The target was the bacterial putative mRNA interferase YoeB: MNYTWEITNEAQLHFDFWSNSNNKSILRKIEKLVKEIDNSPRIGIGKPELLKRDLSGYWSRRINSEHRFVYHINDKDMIITIVSLRFHY

The starting antibody Fv, with heavy chain (HC) and light chain (LC) each numbered sequentially: VH: EVQLVESGGGLVQPGGSLRLSCVASGLSISAYTMSWVRQAPGKGLEWVSAILQFRKKTYYSDSVKGRFTISRDSSMNTLYLQMDSLRVEDTAVYFCARLLLGDSDDDDIDGLYYDYWGQGTLVTVSS VL: QSVVTQPPSVSAAPGQKVTISCSGGSFNFENKLISWYQQLPGTAPKLLIYDNNKRPSGIPDRFSGSKSGTSATLDITGLQTGDEADYYCGTTDDSGIYVVFGGGTKLTVL

In silico complex, binder last:
Amino acid sequence: MNYTWEITNEAQLHFDFWSNSNNKSILRKIEKLVKEIDNSPRIGIGKPELLKRDLSGYWSRRINSEHRFVYHINDKDMIITIVSLRFHY
Amino acid sequence: EVQLVESGGGLVQPGGSLRLSCVASGLSISAYTMSWVRQAPGKGLEWVSAILQFRKKTYYSDSVKGRFTISRDSSMNTLYLQMDSLRVEDTAVYFCARLLLGDSDDDDIDGLYYDYWGQGTLVTVSS
Amino acid sequence: QSVVTQPPSVSAAPGQKVTISCSGGSFNFENKLISWYQQLPGTAPKLLIYDNNKRPSGIPDRFSGSKSGTSATLDITGLQTGDEADYYCGTTDDSGIYVVFGGGTKLTVL
């Protein structure tokens, strides 16, 4: 069973920044996290964490010490939405 | 289980058009860089086209540039290759494949590879 | 475009070992990770080795890869008649967009 992936406009700008700068370590980590999340959206690599307050209901995984992969899981419609790929909250 | 299933191949005359489809299950087409790779009868493997992970940015080999268009439809989880102005030398089995980055931690090292492949669809261009 | 060179054919008896070589031309081969693919007759390619020497799940350890300088090798031990196939090495193009395949090596198990 697989999720359909969506990406917000803001997260798209983050991804394009990494892709255009050819930051290989960040791009490799994002790919590993996508593969891990696609298989098991709530457990695995990157220290998955359920966020609180303004981002309640969103999940976070570590890209590195500075940056986070922030996403939402809609199990009813089988959709994962990426909301941020830079900085952390 | 991941599956990639190509379809749309067939016999066509030079100058004709075909659209190939690659339906994915077990992975989301939009979440990865996807590629078409072809193999002419009795020949080796040749890259044709790619569409980047999470982007609409596309790339083409020089032999097909201007004639072929890669695209995807996330709602159908399907990769497409529109082939126009077909030539005899386009005769091949066409595979779709997922392109991954390597696992190296060294930023100076490149390591692309194709992990999942479809079974291919045959395109024959003959008068 | 860079040329990746493989011997056109190799052969050995069942139970033996073969080594298939892959060498880069004039571009930055030493800074590229090598992948290997098996294509059984009439089938799609299948990934055997990535990142020079890593095996995906389901590939037995009698398939191994290595790289030294401007050359890479695929070793197959304990040859079986079912290993008769074409074998391709792959490297990364200089733009980082696609795999550049070698010309392929036909393995015959006598």
């Amino acid at each position: 069973m697989n999720y359909t992936w969506e990406i917000t406009n803001e997260a798209q700008l983050h991804f394009d920044f990494w892709s255009n700068s050819n930051n290989k370590s960040i791009l490799r980590k994002i790919e590993k996290l996508v593969k891990e999340i696609d298989n098991s959206p709530r457990i695995g690599i990157g220290k998955p964490e359920l966020l609180k307050r303004d981002l309640s209901g969103y999940w976070s995984r570590r890209i590195n010490s500075e940056h986070r992969f922030v996403y939402h899981i809609n199990d009813k419609d089988m959709i994962i939405t990426i909301v941020s790929l830079r900085f952390h909250y | 289980e991941v599956q990639l299933v190509e379809s749309g191949g067939g016999l066509v005359q030079p100058g004709g058009s075909l659209r190939l489809s690659c339906v994915a299950s077990g992975l989301s087409i939009s979440a990865y860089t996807m590629s078409w790779v072809r193999q002419a009868p009795g020949k080796g493997l040749e890259w044709v086209s790619a569409i980047l992970q999470f982007r609409k940015k596309t790339y083409y080999s020089d032999s097909v540039k201007g004639r072929f268009t890669i695209s995807r439809d996330s709602s159908m989880n399907t990769l497409y290759l529109q082939m126009d102005s077909l030539r005899v030398e386009d005769t091949a089995v066409y595979f779709c494949a997922r392109l991954l980055l390597g696992d190296s931690d060294d930023d100076d090292i490149d390591g692309l590879y194709y992990d999942y492949w479809g079974q291919g669809t045959l395109v024959t261009v003959s008068s | 475009q860079s040329v990746v060179t493989q011997p056109p054919s190799v052969s050995a008896a069942p139970g033996q070992k073969v080594t298939i070589s892959c060498s880069g031309g004039s571009f930055n081969f030493e800074n590229k990770l090598i992948s290997w693919y098996q294509q059984l007759p009439g089938t799609a390619p299948k990934l055997l080795i990535y990142d020079n020497n890593k095996r995906p799940s389901g590939i037995p350890d009698r398939f191994s890869g290595s790289k030294s300088g401007t050359s890479a090798t695929l070793d197959i031990t304990g040859l079986q008649t079912g290993d008769e196939a074409d074998y391709y090495c792959g490297t990364t193009d200089d733009s980082g967009i696609y795999v550049v395949f070698g010309g392929g090596t036909k393995l015959t198990v006598l």

All structures and changes in binding described here were predicted by computation, and none was measured.

## Trial 1: HC A31

HC A31->K was predicted to be strongly deleterious, and the starting design remained the parent. The alanine, in CDR-H1, had rested against target W5. The lysine variant could not be placed reliably on the target, so its contacts were unknown. A long, charged side chain was probably a poor fit where a methyl group had met an aromatic ring.

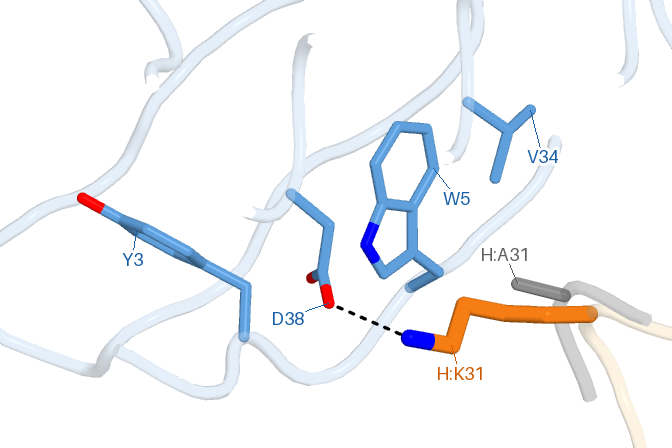
HC A31->K near target Y3, W5, V34 and D38, with the old side chain in gray, the new one in orange and target residues in blue. In every panel, a dashed line is a polar contact in that particular model; some don't hold up in repeat predictions, and the text doesn't count them.

## Trial 2: HC F54

With HC F54->L, the modelled interaction got weaker. The CDR-H2 phenylalanine had filled a hydrophobic patch formed by target W5, F15, V34 and I82. Leucine reached only W5 and I82, and HC Y32 also lost contact with target V34. Though still hydrophobic, leucine seemed too small to span the patch as the ring had.

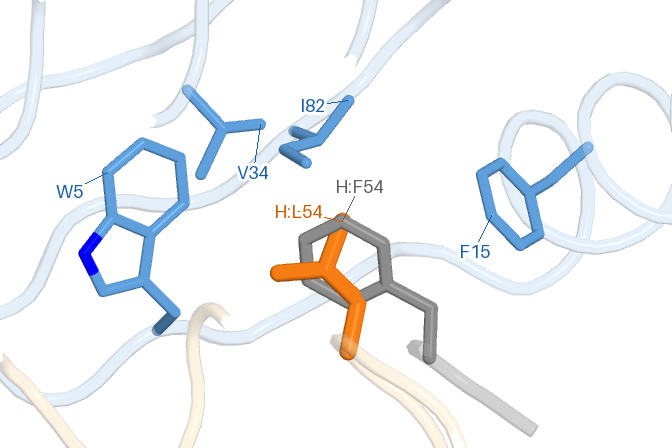
HC F54->L with target W5, F15, V34 and I82.

## Trial 3: HC L112

HC L112->G was predicted to boost binding, and this variant became the parent. Neither residue made lasting contact with the target from this CDR-H3 position. Elsewhere in the loop, HC L101 gained a backbone hydrogen bond to target R28 and HC S104 settled against R28, while the HC D107 backbone lost its bond to target K24. The flexibility of glycine may have let the loop sit better around R28.

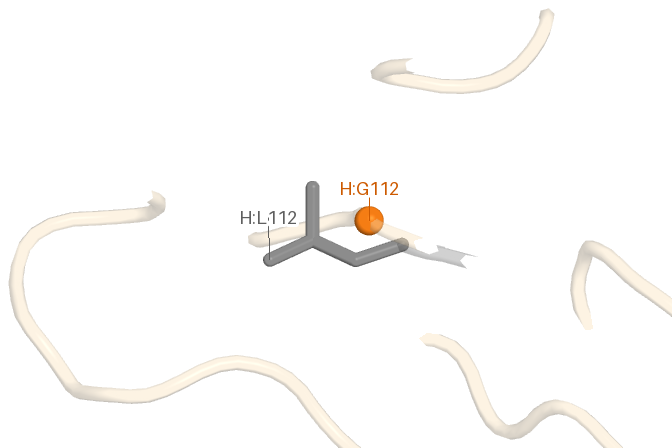
HC L112->G, with no target residue close enough to be drawn.

## Trial 4: HC D108

The HC D108->N variant outperformed the parent in silico and replaced it, carrying HC G112 along. The CDR-H3 aspartate had only grazed target K24, and the asparagine just brushed target N22. Next door, HC D107 regained its backbone hydrogen bond to K24. Removing a charge from this aspartate-rich stretch may have eased repulsion within the loop and helped D107 into place.

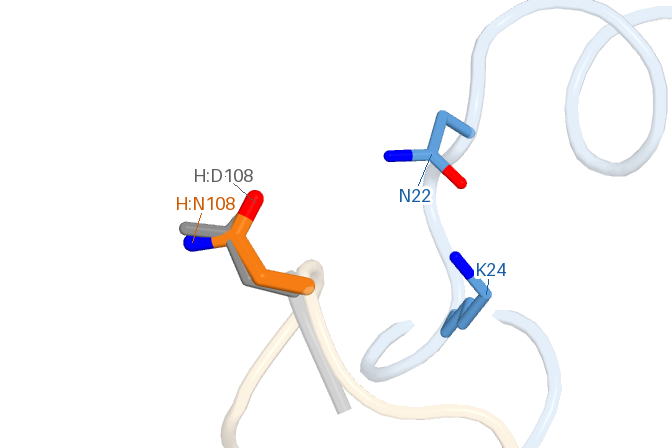
HC D108->N with target N22 and K24.

## Trial 5: HC S30

HC S30->N was predicted to be neutral and was not kept. Asparagine, like serine, hydrogen-bonded from CDR-H1 to the backbone of target W5, in a strand. HC R55 added contacts with target D16 and S19, to no evident benefit. Either small polar side chain appeared able to serve here.

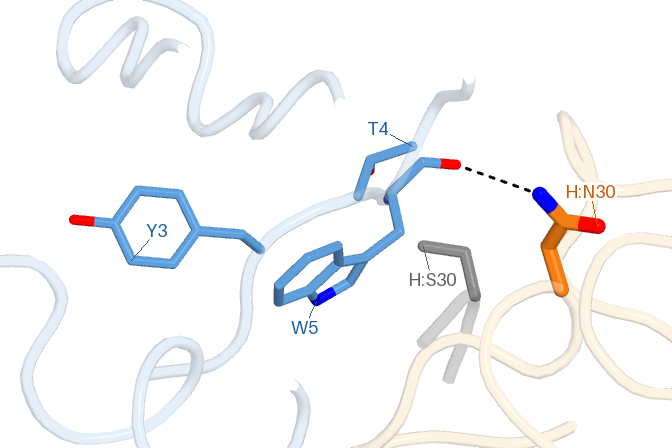
HC S30->N with target Y3, T4 and W5.

## Trial 6: HC D107

HC D107->K was predicted to diminish binding. The CDR-H3 aspartate had lain against target N23 and hydrogen-bonded to the backbone of K24 and S25 and the side chain of S25, while its own backbone bonded to K24. Lysine kept only glancing contact with K24 and S25. A carboxylate can accept hydrogen bonds from exposed backbone amides at the start of a helix, which lysine cannot, and the positive charge probably also suited this basic surface poorly.

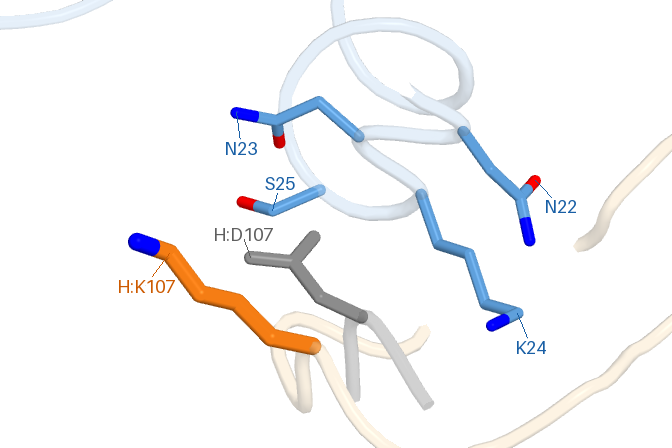
HC D107->K with target N22, N23, K24 and S25.

## Trial 7: HC G102

The modelled interaction got much weaker with HC G102->Y. The CDR-H3 glycine had lightly touched target R28 and E31. Tyrosine leaned on R28 and hydrogen-bonded to it, and HC D107 gained a salt bridge with R28. However, HC D103 left target K32, HC D106 lost its backbone bond to R28, and D107 lost its bond to the target K24 backbone. The bulky ring apparently distorted the loop, costing more than the new contacts returned.

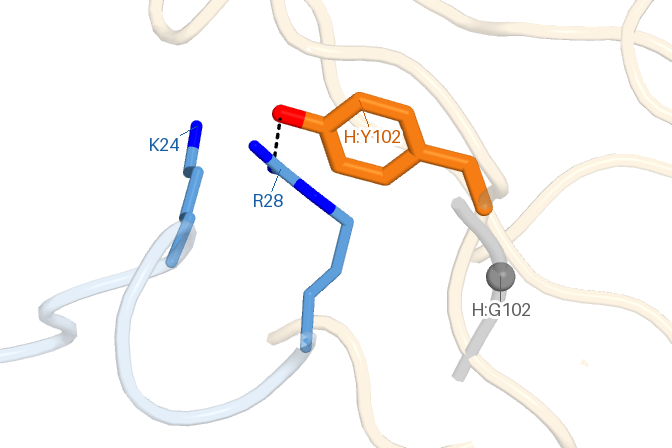
HC G102->Y with target K24 and R28.

## Trial 8: HC S28

HC S28->R was predicted to be very harmful. In CDR-H1, the serine had hydrogen-bonded to the backbone of target Y3, and to target D38 through both side chain and backbone. Arginine lost these bonds and merely lay against target N2 and Y3. It formed no salt bridge with D38, suggesting that a short, well-placed hydroxyl mattered more here than complementary charge.

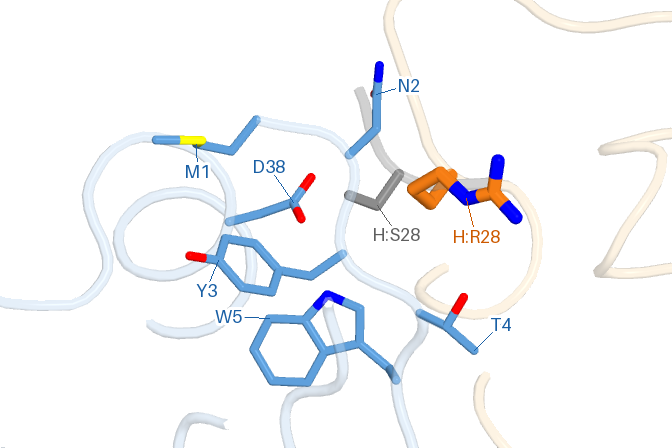
HC S28->R with target M1, N2, Y3, T4, W5 and D38.

## Trial 9: HC R98

HC R98->M was predicted to be harmless but no help, so the parent kept its arginine. That residue, at the base of CDR-H3, sat near the like charge of target K35, whereas methionine made no persistent target contact. The HC D107 backbone bond to target K24 shifted to the K24 backbone. Either the repulsion was minor or its relief was offset by losing the arginine.

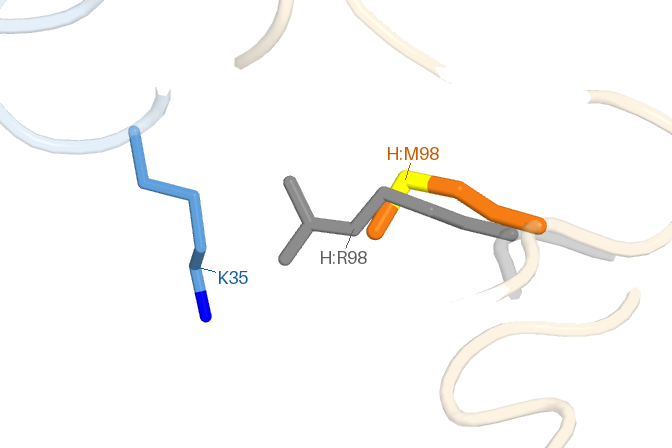
HC R98->M with target K35.

## Trial 10: HC L27

The HC L27->T variant underperformed in silico. Both side chains at this CDR-H1 position only skimmed target N2 and D38, and the distant HC D103 lost its contact with target K32. The local contacts did not explain the result, though leucine may have supported the shape of CDR-H1.

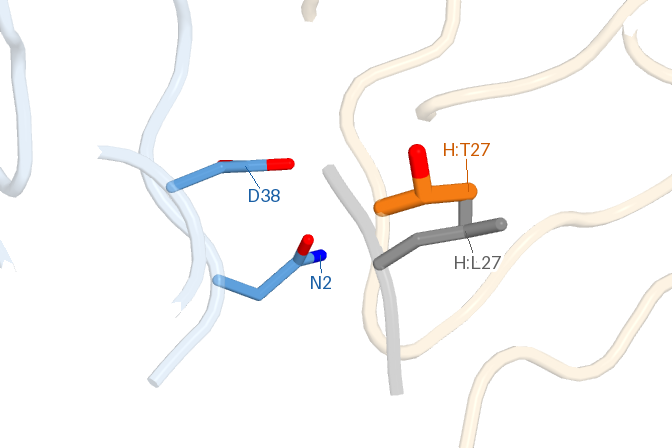
HC L27->T with target N2 and D38.

## Trial 11: HC F54

HC F54->S was predicted to diminish binding sharply. In the parent, the ring nestled among target W5, I7, V34 and I82, while the serine variant yielded no trustworthy bound structure. Together with the milder loss for leucine, this suggested that the patch needed both hydrophobicity and bulk.

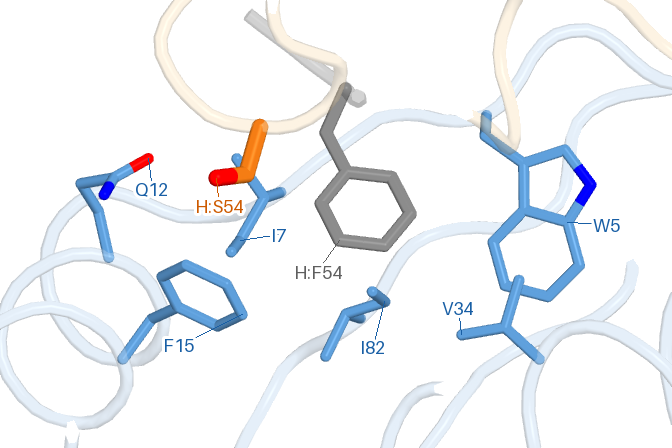
HC F54->S, laid onto the parent's pose, with target W5, I7, Q12, F15, V34 and I82.

## Trial 12: HC L99

HC L99->I was predicted to be deleterious. Leucine and isoleucine alike made only marginal contact with target E31, so the contacts offered no explanation. Branching closer to the backbone may have disturbed the base of CDR-H3.

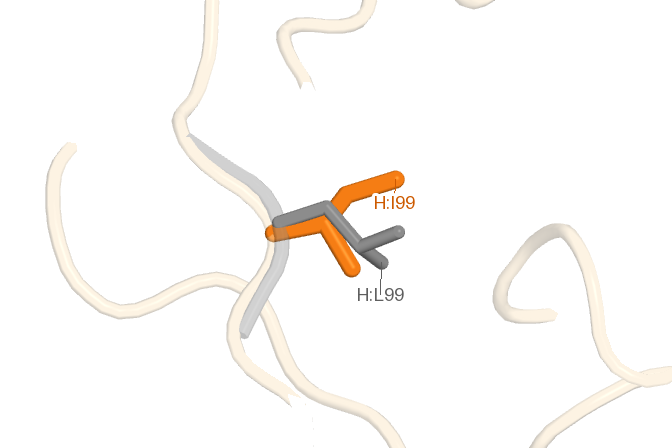
HC L99->I, with no target residue near enough to be drawn.

## Trial 13: HC A31

In silico, HC A31->M underperformed by a wide margin. Methionine kept the alanine's contact with target W5 and also reached target V34, but HC F54 lost its hold on those same residues. The longer side chain seemed to crowd the phenylalanine. Since lysine had also fared badly, size was the likely limit here, whatever the charge.

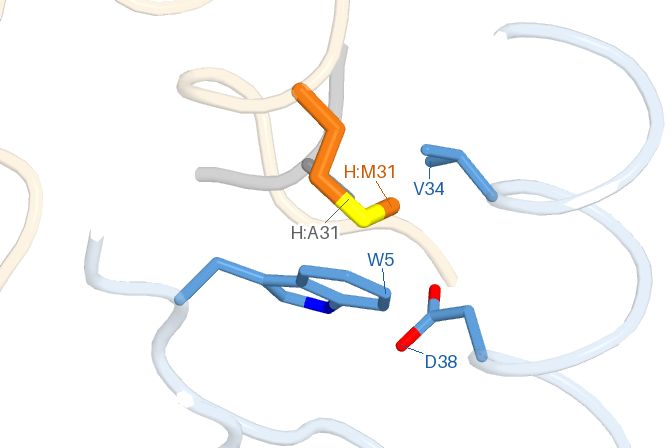
HC A31->M with target W5, V34 and D38.

## Trial 14: HC L101

For HC L101->G, the prediction was a large loss of binding. The CDR-H3 leucine had rested on target L27 and E31, along a helix. Glycine kept the backbone hydrogen bond to E31 and added another to target R28, but the side-chain packing vanished, and HC D107 lost its backbone bond to target K24. Backbone bonding apparently could not replace the nonpolar contact.

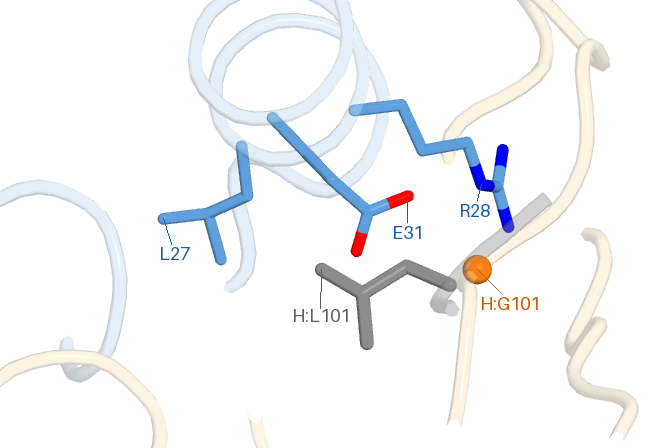
HC L101->G with target L27, R28 and E31.

## Trial 15: LC E30

LC E30->R was predicted to be harmful. Neither residue at this CDR-L1 position held a contact with the target, so no direct interaction accounted for the result. The added positive charge may have been unfavorable at longer range, given the target's lysine- and arginine-rich helix.

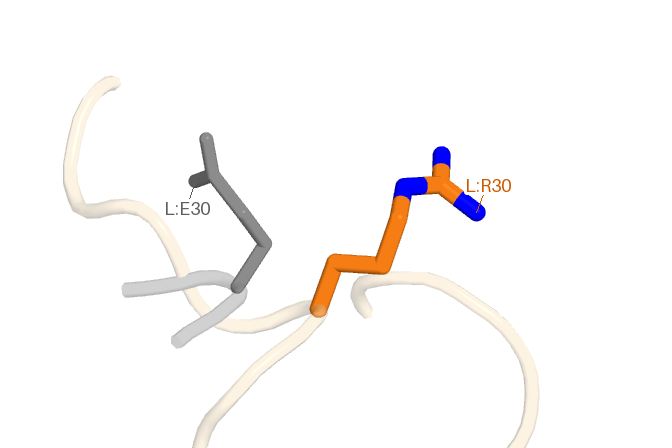
LC E30->R, with no target residue close enough to be drawn.

## The resulting design

The best design came from trial 4. It carried HC L112->G and HC D108->N, outperformed the starting design in silico, and had a confidently modelled interface.

Its sequence was: VH: EVQLVESGGGLVQPGGSLRLSCVASGLSISAYTMSWVRQAPGKGLEWVSAILQFRKKTYYSDSVKGRFTISRDSSMNTLYLQMDSLRVEDTAVYFCARLLLGDSDDDNIDGGYYDYWGQGTLVTVSS VL: QSVVTQPPSVSAAPGQKVTISCSGGSFNFENKLISWYQQLPGTAPKLLIYDNNKRPSGIPDRFSGSKSGTSATLDITGLQTGDEADYYCGTTDDSGIYVVFGGGTKLTVL

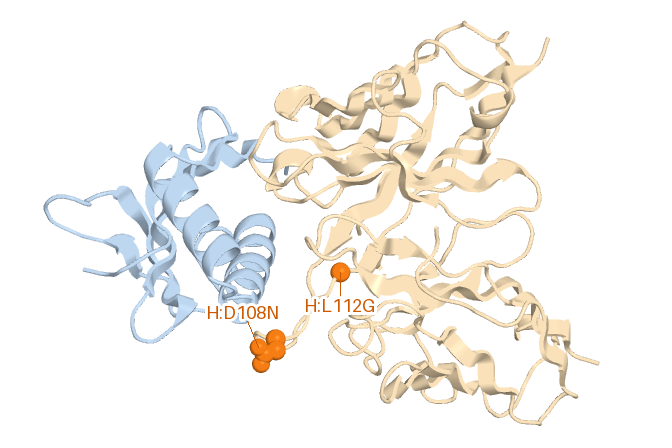
The whole final complex, with the target in pale blue, the binder in pale orange and the side chains that differ from the start as orange spheres.

## What the target wants

The HC carried the modelled interface. The predictions favored a large aromatic at HC 54 for the patch around target W5, V34 and I82, with a small residue at HC 31 to leave it room. They favored serine at HC 28 for target Y3 and D38, and accepted serine or asparagine at HC 30 for the target W5 backbone.

In CDR-H3, they favored a hydrophobic side chain at HC 101 against target L27 and E31, glycine at HC 102, and aspartate at HC 107 for target K24 and S25. The predicted gains came from glycine at HC 112 and asparagine at HC 108, positions with little or no target contact that probably acted through loop shape.

The predictions argued against shrinking HC F54 or L101, enlarging HC A31 or G102, and replacing HC L27 with threonine or HC L99 with isoleucine. Every lysine or arginine introduced, at HC 28, 31 and 107 and LC 30, was also predicted to weaken binding.